# Editing a nanobody against a CobW C-terminal domain-containing protein

Our target was a bacterial CobW C-terminal domain-containing protein: MGNLGAMGDGELRGAGGMGAEMGLFKERKWEHDLAERSRARFLVRGLLGCTCPEEIFDHYQVRQQVIGSLPAVELMMGDRLLVWIIDGDKIAEPEQTLGRLLHAGRTERDGRGLNRFRLVVVGDFLSWEKQWAHLAEEMDPKVHLHVLPDMEDQCHVKQK

Our starting nanobody, numbered sequentially along the chain, was: QVQLQESGGGLVQAGGSLRLSCTVSGRIGEDDAVGWFRQAAGKGREFVAAMYWVVGWTYHTDSVKGRFTISKDSAKNTMYLQMNSLKPEDTAVYYCAHGKNGKYFRSEDYVDNWGQGTQVTVSS

Predicted structure:
């Protein structure tokens, strides 16, 4: 896959016509969680393997975003790093969609003058990671794909 | 050096519940995981559940998801494993475990410190 194609008006669609609010549980969790500096830092360094300077964690933004029709959580850090986090359950036809997402992220990175783009797919998506991480870096050494399992917050429960 | 002490094991009937505790002492890094592995008689140690200690994200192996819950009391530096709907195949020695490479903590090869283990026996 040498050509990831242009992502002009090509559609990345979310789940049907139900309205984004009903299907955004994972996105809301990630947006909430990543507002905390220590969680953003652990994601970026611990899970994504970024060797970014510590300073990027002092100034960053987390927001909901829509890429084509696909809901995402966007993390933009220190004028250097762009991360999109996408629910793997919402990716229809991964072979067609992953390339569009990688190209869109690269374009957005460049349009904002950032250095690196990381696409994160959450859920049961691991079978796609090896090939597509390789293809992403082949297209651009500063474009990466990562797959993470579904994670939950700790349950802080004491027995009476 | 991180030290781990489990408690709470015992004998329980199938369908019952048990809560394991693990008291953690020493310095825990920002990337560290603490969690549980178990070893049935005659088998290797297998991953059960983990928490990335500082950020509080948890994950479980499929066979226990929905039945086991991992949690932390930060004031006591204690991690818990609440085990519900126990089955005879959950019978094992349960080990609290700590790893500096939390990303890879599902593998026992990336465990840096082990507790002594606590026996859980589930009778039919």

Every structure and outcome here is a model's prediction, and none has been tested experimentally.

## Round 1: tyrosine 52 to glycine

We began in the binder's CDR2 with tyrosine 52 to glycine, and the predicted verdict was strongly detrimental. Tyr52 had rested against the target's Phe42, Leu47 and Met151. With glycine, the model could not place the binder reliably, suggesting that this greasy patch needed a side chain to cover it.

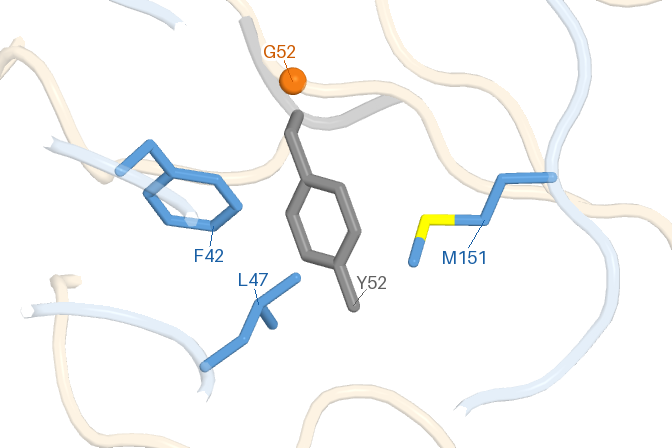
Tyrosine 52 (gray) to glycine (orange), overlaid on the parent's pose, with target Phe42, Leu47 and Met151 (blue). Dashes in these pictures mark polar contacts in a single prediction; only those that persist from model to model count as bonds in the text.

## Round 2: tyrosine 52 to methionine

With tyrosine 52 changed to methionine, predicted binding was weaker than for the parent sequence, our best design so far. Met52 reached only the target's Phe42. Binder Trp57 picked up target Leu47 but lost its hydrogen bond to Asp33. A flexible hydrophobic chain seemed only a partial substitute for the ring.

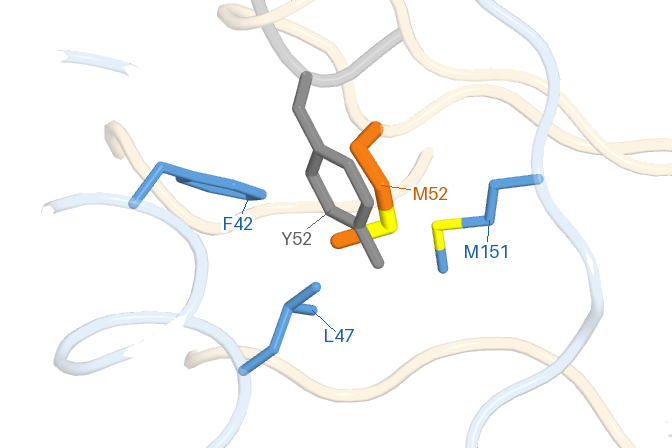
Tyrosine 52 to methionine, with target Phe42, Leu47 and Met151.

## Round 3: tyrosine 52 to arginine

Carrying tyrosine 52 to arginine, the binder formed a far weaker predicted interaction than the parent sequence. No dependable arrangement emerged. Arginine has length, but its charge probably suited the target's nonpolar Phe42, Leu47 and Met151 poorly.

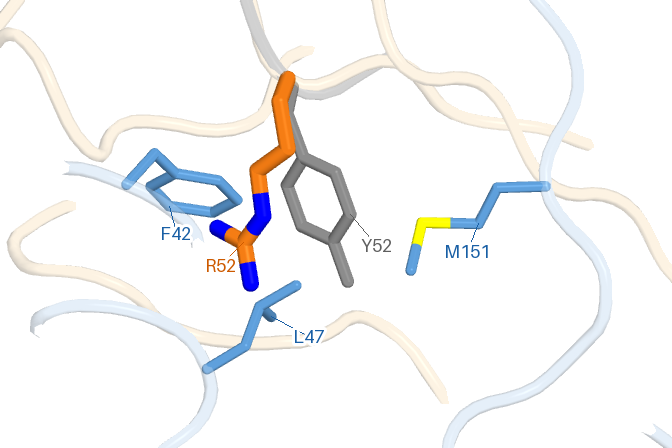
Tyrosine 52 to arginine, overlaid on the parent's pose, with target Phe42, Leu47 and Met151.

## Round 4: valine 54 to serine

Next came valine 54 to serine in CDR2, and predicted binding went up. Val54 had made no consistent target contact, and Ser54 only grazed the target's Phe42. Elsewhere, binder Arg106 gained target Pro149 while a few CDR2 contacts lapsed, so the contacts offered no clear explanation. Ser54 joined the parent sequence.

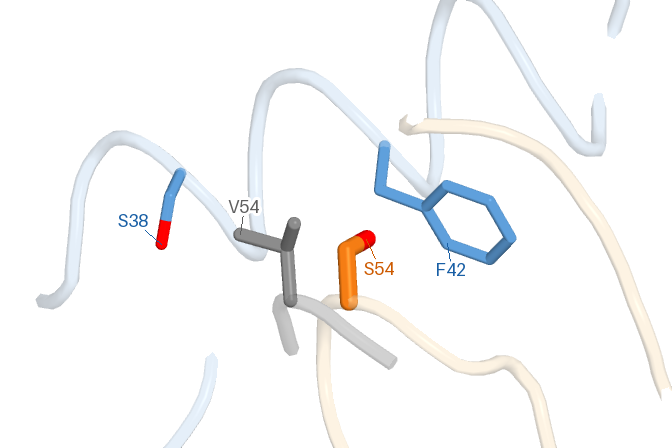
Valine 54 to serine, with target Ser38 and Phe42.

## Round 5: tyrosine 52 to valine

Put simply, tyrosine 52 to valine was predicted to make the binder stick far less tightly. Val52 kept the target's Phe42 but missed Leu47 and Met151. Being hydrophobic was apparently insufficient, and valine, shorter than methionine, probably left more of the patch uncovered.

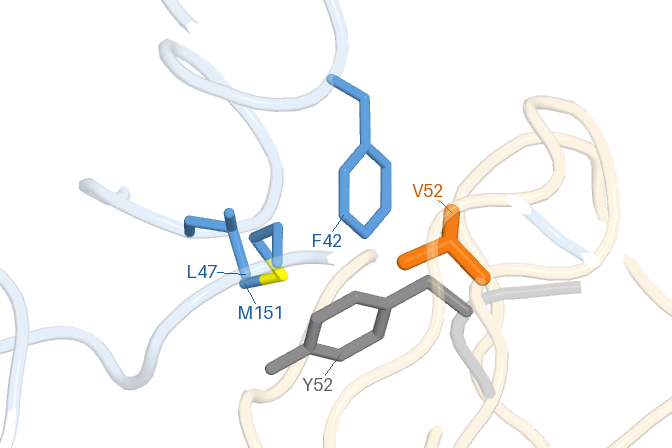
Tyrosine 52 to valine, with target Phe42, Leu47 and Met151.

## Round 6: tryptophan 57 to lysine

For tryptophan 57 to lysine, also in CDR2, the computed verdict was severely detrimental. Trp57 had nestled among the target's Trp30, Arg39, Phe42, Leu43 and Met151, and hydrogen-bonded to Asp33. The lysine variant found no convincing placement. Presumably a slender, charged chain could not replace that broad aromatic surface.

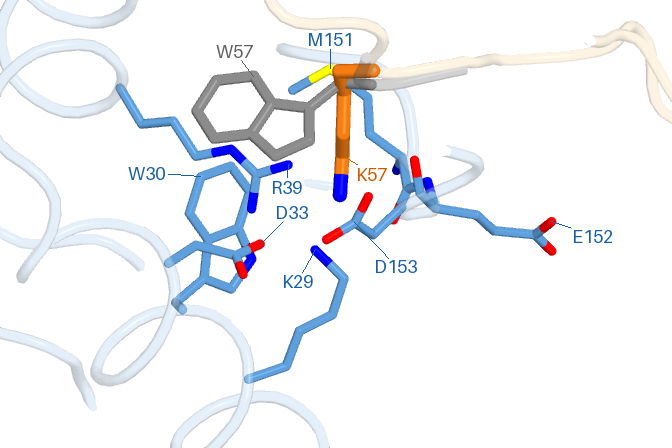
Tryptophan 57 to lysine, overlaid on the parent's pose, with target residues including Trp30, Asp33, Arg39 and Met151.

## Round 7: serine 54 to isoleucine

With serine 54 changed to isoleucine, modelled binding was weaker than for the parent sequence. Serine's light touch on the target's Phe42 vanished, and Ile54 found no lasting partner. Serine had now beaten two branched hydrophobic residues, perhaps because a small polar group suited this mostly unengaged loop position.

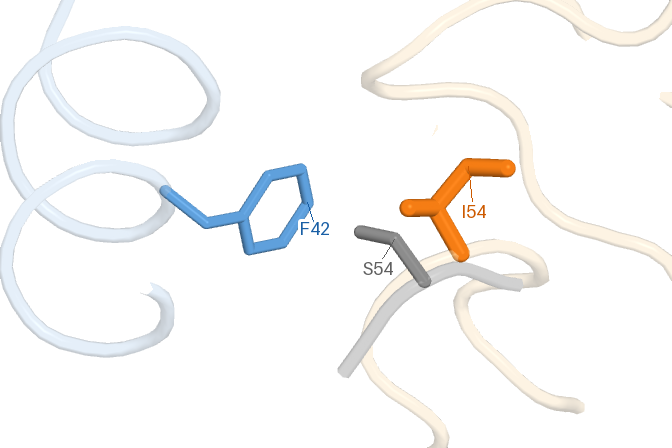
Serine 54 to isoleucine, with target Phe42.

## Round 8: tyrosine 52 to glycine, alongside Ser54

Carrying tyrosine 52 to glycine, now on the Ser54 background, the binder had a much weaker predicted interaction than the parent sequence. Again the model could not settle on a placement. Ser54 apparently did not make up for losing the ring against the target's Phe42, Leu47 and Met151.

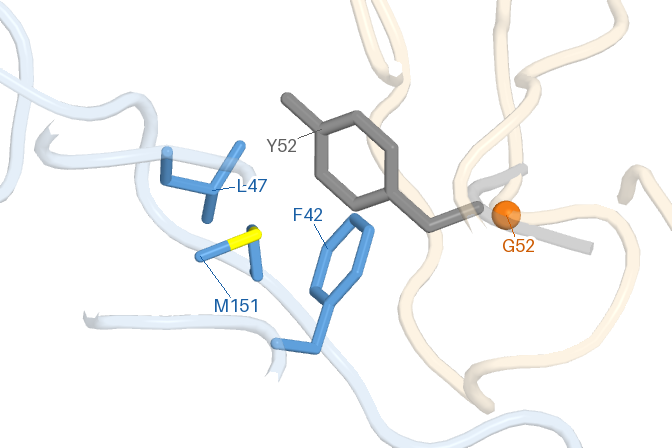
Tyrosine 52 to glycine, overlaid on the parent's pose, with target Phe42, Leu47 and Met151.

## Round 9: tyrosine 59 to arginine

Tyrosine 59 to arginine, further along CDR2, sent predicted binding down. Tyr59 had leaned on Pro149 and Met151 in a target loop, whereas Arg59 kept only Pro149. Binder His60 gained a hydrogen bond to target Glu152, but binder Lys103 lost its contacts. The ring was probably the better match for those nonpolar loop residues.

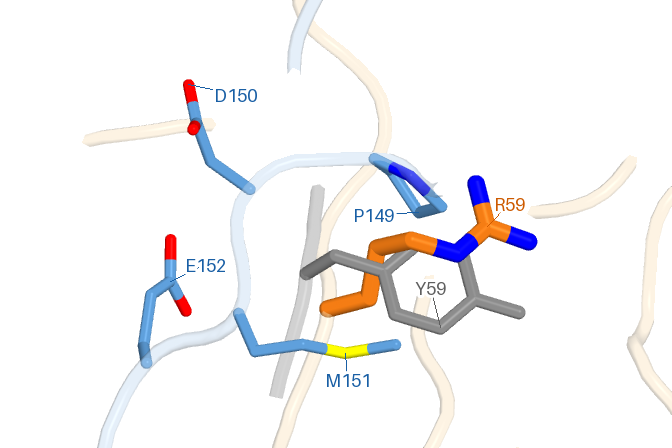
Tyrosine 59 to arginine, with target Pro149, Asp150, Met151 and Glu152.

## Round 10: lysine 103 to arginine

In plain terms, lysine 103 to arginine in CDR3 was expected to make the binder stick more tightly. Yet Lys103 had touched the target's Leu47 and hydrogen-bonded to His146, while Arg103 held no stable contact. The benefit may have come through other binder residues: Trp57 gained target Leu47, and Tyr104 gained Leu148 and Pro149, although Arg106 let go of Pro149. Arg103 was carried forward.

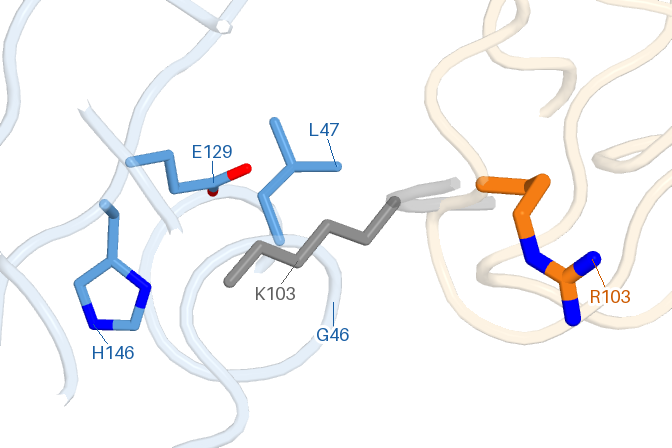
Lysine 103 to arginine, with target Gly46, Leu47, Glu129 and His146.

## Round 11: glycine 56 to proline

Back in CDR2, glycine 56 to proline drew a strongly detrimental prediction. Pro56 retained glycine's backbone-to-backbone hydrogen bond with the target's Gln154 and added contact with Arg39, but binder Tyr104 lost target Leu126 and Leu148. The loop may have needed glycine's small size or backbone freedom.

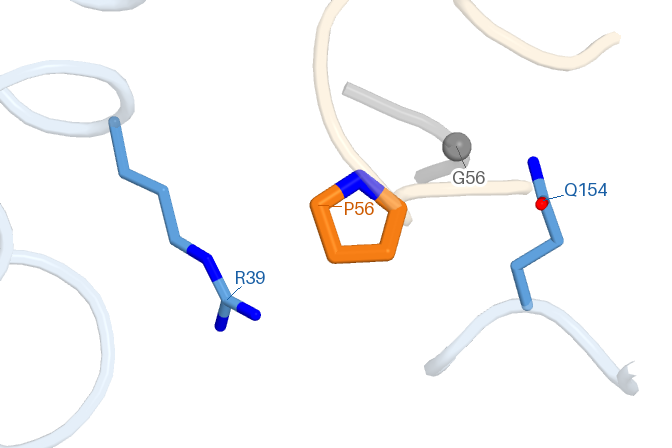
Glycine 56 to proline, with target Arg39 and Gln154.

## Round 12: glycine 56 to alanine

With glycine 56 changed to alanine, predicted binding was far weaker than for the parent sequence. Ala56 kept the backbone bond and also pressed against the target's Gln154. However, binder Tyr104 lost target Leu148, and binder Arg106 lost its salt bridge to Glu129. Even a methyl group here seemed enough to unsettle CDR3's contacts.

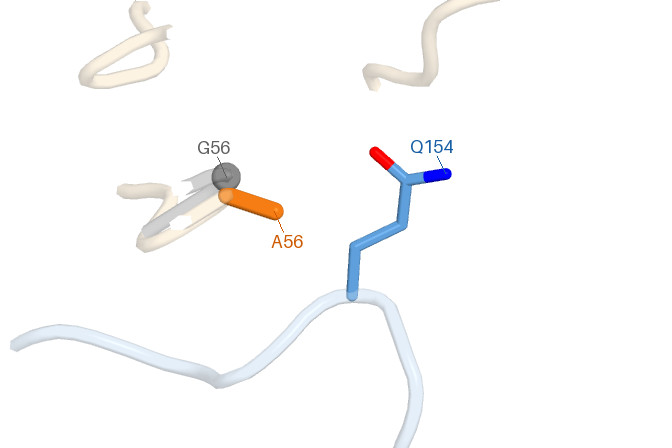
Glycine 56 to alanine, with target Gln154.

## Round 13: tyrosine 104 to asparagine

Carrying tyrosine 104 to asparagine in CDR3, the binder formed a much weaker modelled interaction than the parent sequence. Tyr104 had spanned the target's helical Leu126, strand residues Val147 and Leu148, and loop residue Pro149. Asn104 held none of them, and the binder shifted position. The amide was likely too small and polar for this second hydrophobic patch.

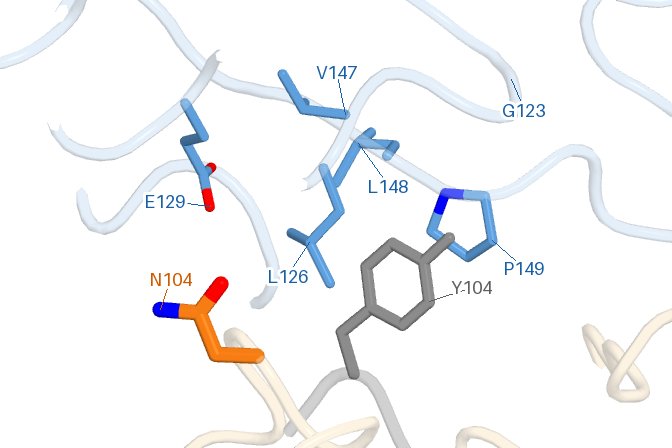
Tyrosine 104 to asparagine, with target residues including Leu126, Val147, Leu148 and Pro149.

## Round 14: tyrosine 104 to histidine

Tyrosine 104 to histidine sent predicted binding sharply down. His104 lost all of tyrosine's regular contacts. Binder Asp31 traded target Gly46 for a salt bridge with Arg41, while the bridge from binder Arg106 to Glu129 broke. A smaller, more polar ring apparently could not serve this patch.

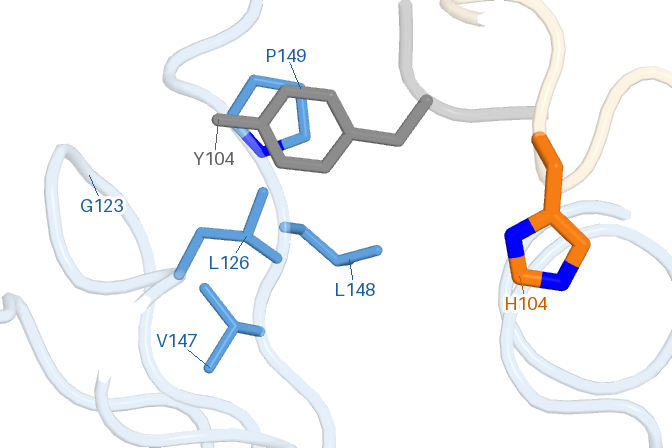
Tyrosine 104 to histidine, with target Gly123, Leu126, Val147, Leu148 and Pro149.

## Round 15: methionine 51 to serine

Simply put, methionine 51 to serine in CDR2 was predicted to leave the binder sticking about as before. Met51 had lain against the target's Gln154, and Ser51 hydrogen-bonded to it instead. The binder's framework also gained contacts with target Cys155 and Val157. Glutamine can accommodate either kind of contact, which may explain the tie. The parent sequence kept Met51.

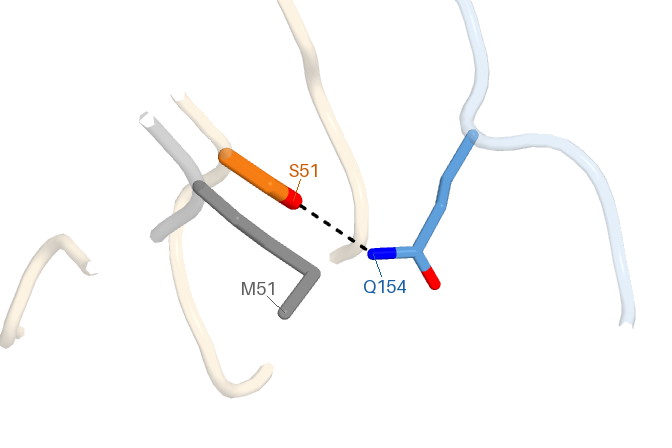
Methionine 51 to serine, with target Gln154.

## Round 16: tyrosine 104 to leucine

For tyrosine 104 to leucine, the predicted verdict was detrimental. Leu104 made no persistent contact with the target's hydrophobic patch, though it cost less than asparagine or histidine had. Nonpolar character may have softened the loss, but tyrosine's reach still seemed necessary.

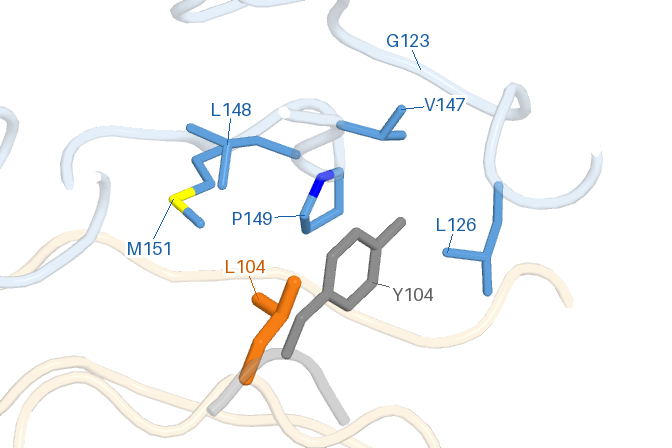
Tyrosine 104 to leucine, with target residues including Leu126, Val147, Leu148 and Pro149.

## Round 17: aspartate 31 to phenylalanine

With aspartate 31 changed to phenylalanine in CDR1, predicted binding was stronger than for the parent sequence. Asp31 had touched Phe42 and Gly46 on a target helix. Phe31 kept both and added Arg45. A ring probably covered this surface better than a carboxylate, since glycine leaves room and arginine offers a nonpolar stem. We kept Phe31.

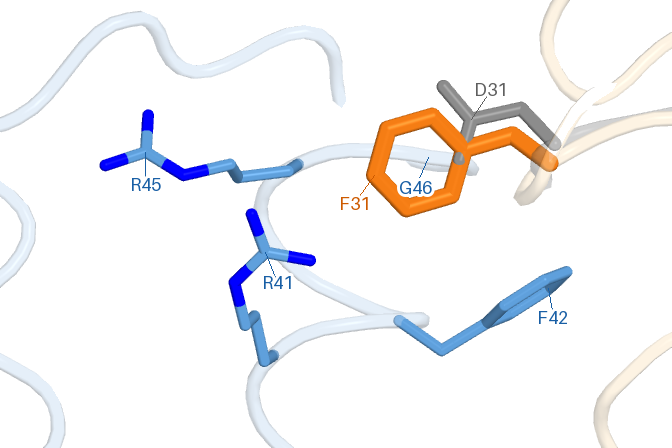
Aspartate 31 to phenylalanine, with target Arg41, Phe42, Arg45 and Gly46.

## What the predictions favored

The best design overall combined valine 54 to serine, lysine 103 to arginine and aspartate 31 to phenylalanine: QVQLQESGGGLVQAGGSLRLSCTVSGRIGEFDAVGWFRQAAGKGREFVAAMYWSVGWTYHTDSVKGRFTISKDSAKNTMYLQMNSLKPEDTAVYYCAHGKNGRYFRSEDYVDNWGQGTQVTVSS

It had a confidently modelled interface and was predicted to bind far better than the starting nanobody.

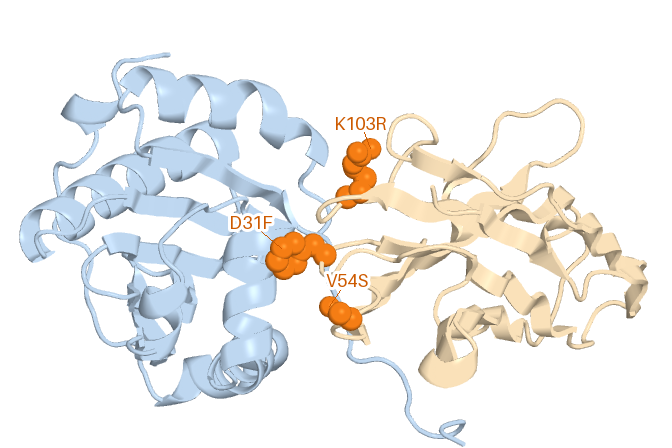
The final complex, with the target pale blue, the binder pale orange and the changed side chains as orange spheres.

So what did this target want? Above all, the predictions favored large aromatic side chains on two largely hydrophobic surfaces. The binder's Phe31, Tyr52 and Trp57 gathered around target Phe42, with the latter two also reaching Leu47 and Met151. Binder Tyr104 covered target Leu126 and Val147 through Pro149, and binder Tyr59 linked the two surfaces at Pro149 and Met151.

Around that core, the predictions favored glycine at binder position 56, whose backbone, with that of Thr58, paired with the target's loop at Gln154 and Glu152. They preferred serine at 54 and arginine at 103, perhaps for indirect reasons, and accepted methionine or serine at 51. Salt bridges joined binder Glu30, Lys65 and Arg106 to target Arg41, Glu152 and Glu129, respectively, though no edit probed those binder positions.

The predictions argued against smaller or positively charged replacements for the rings at 52, 57, 59 and 104, branched hydrophobic residues at 54, and even a small side chain at 56.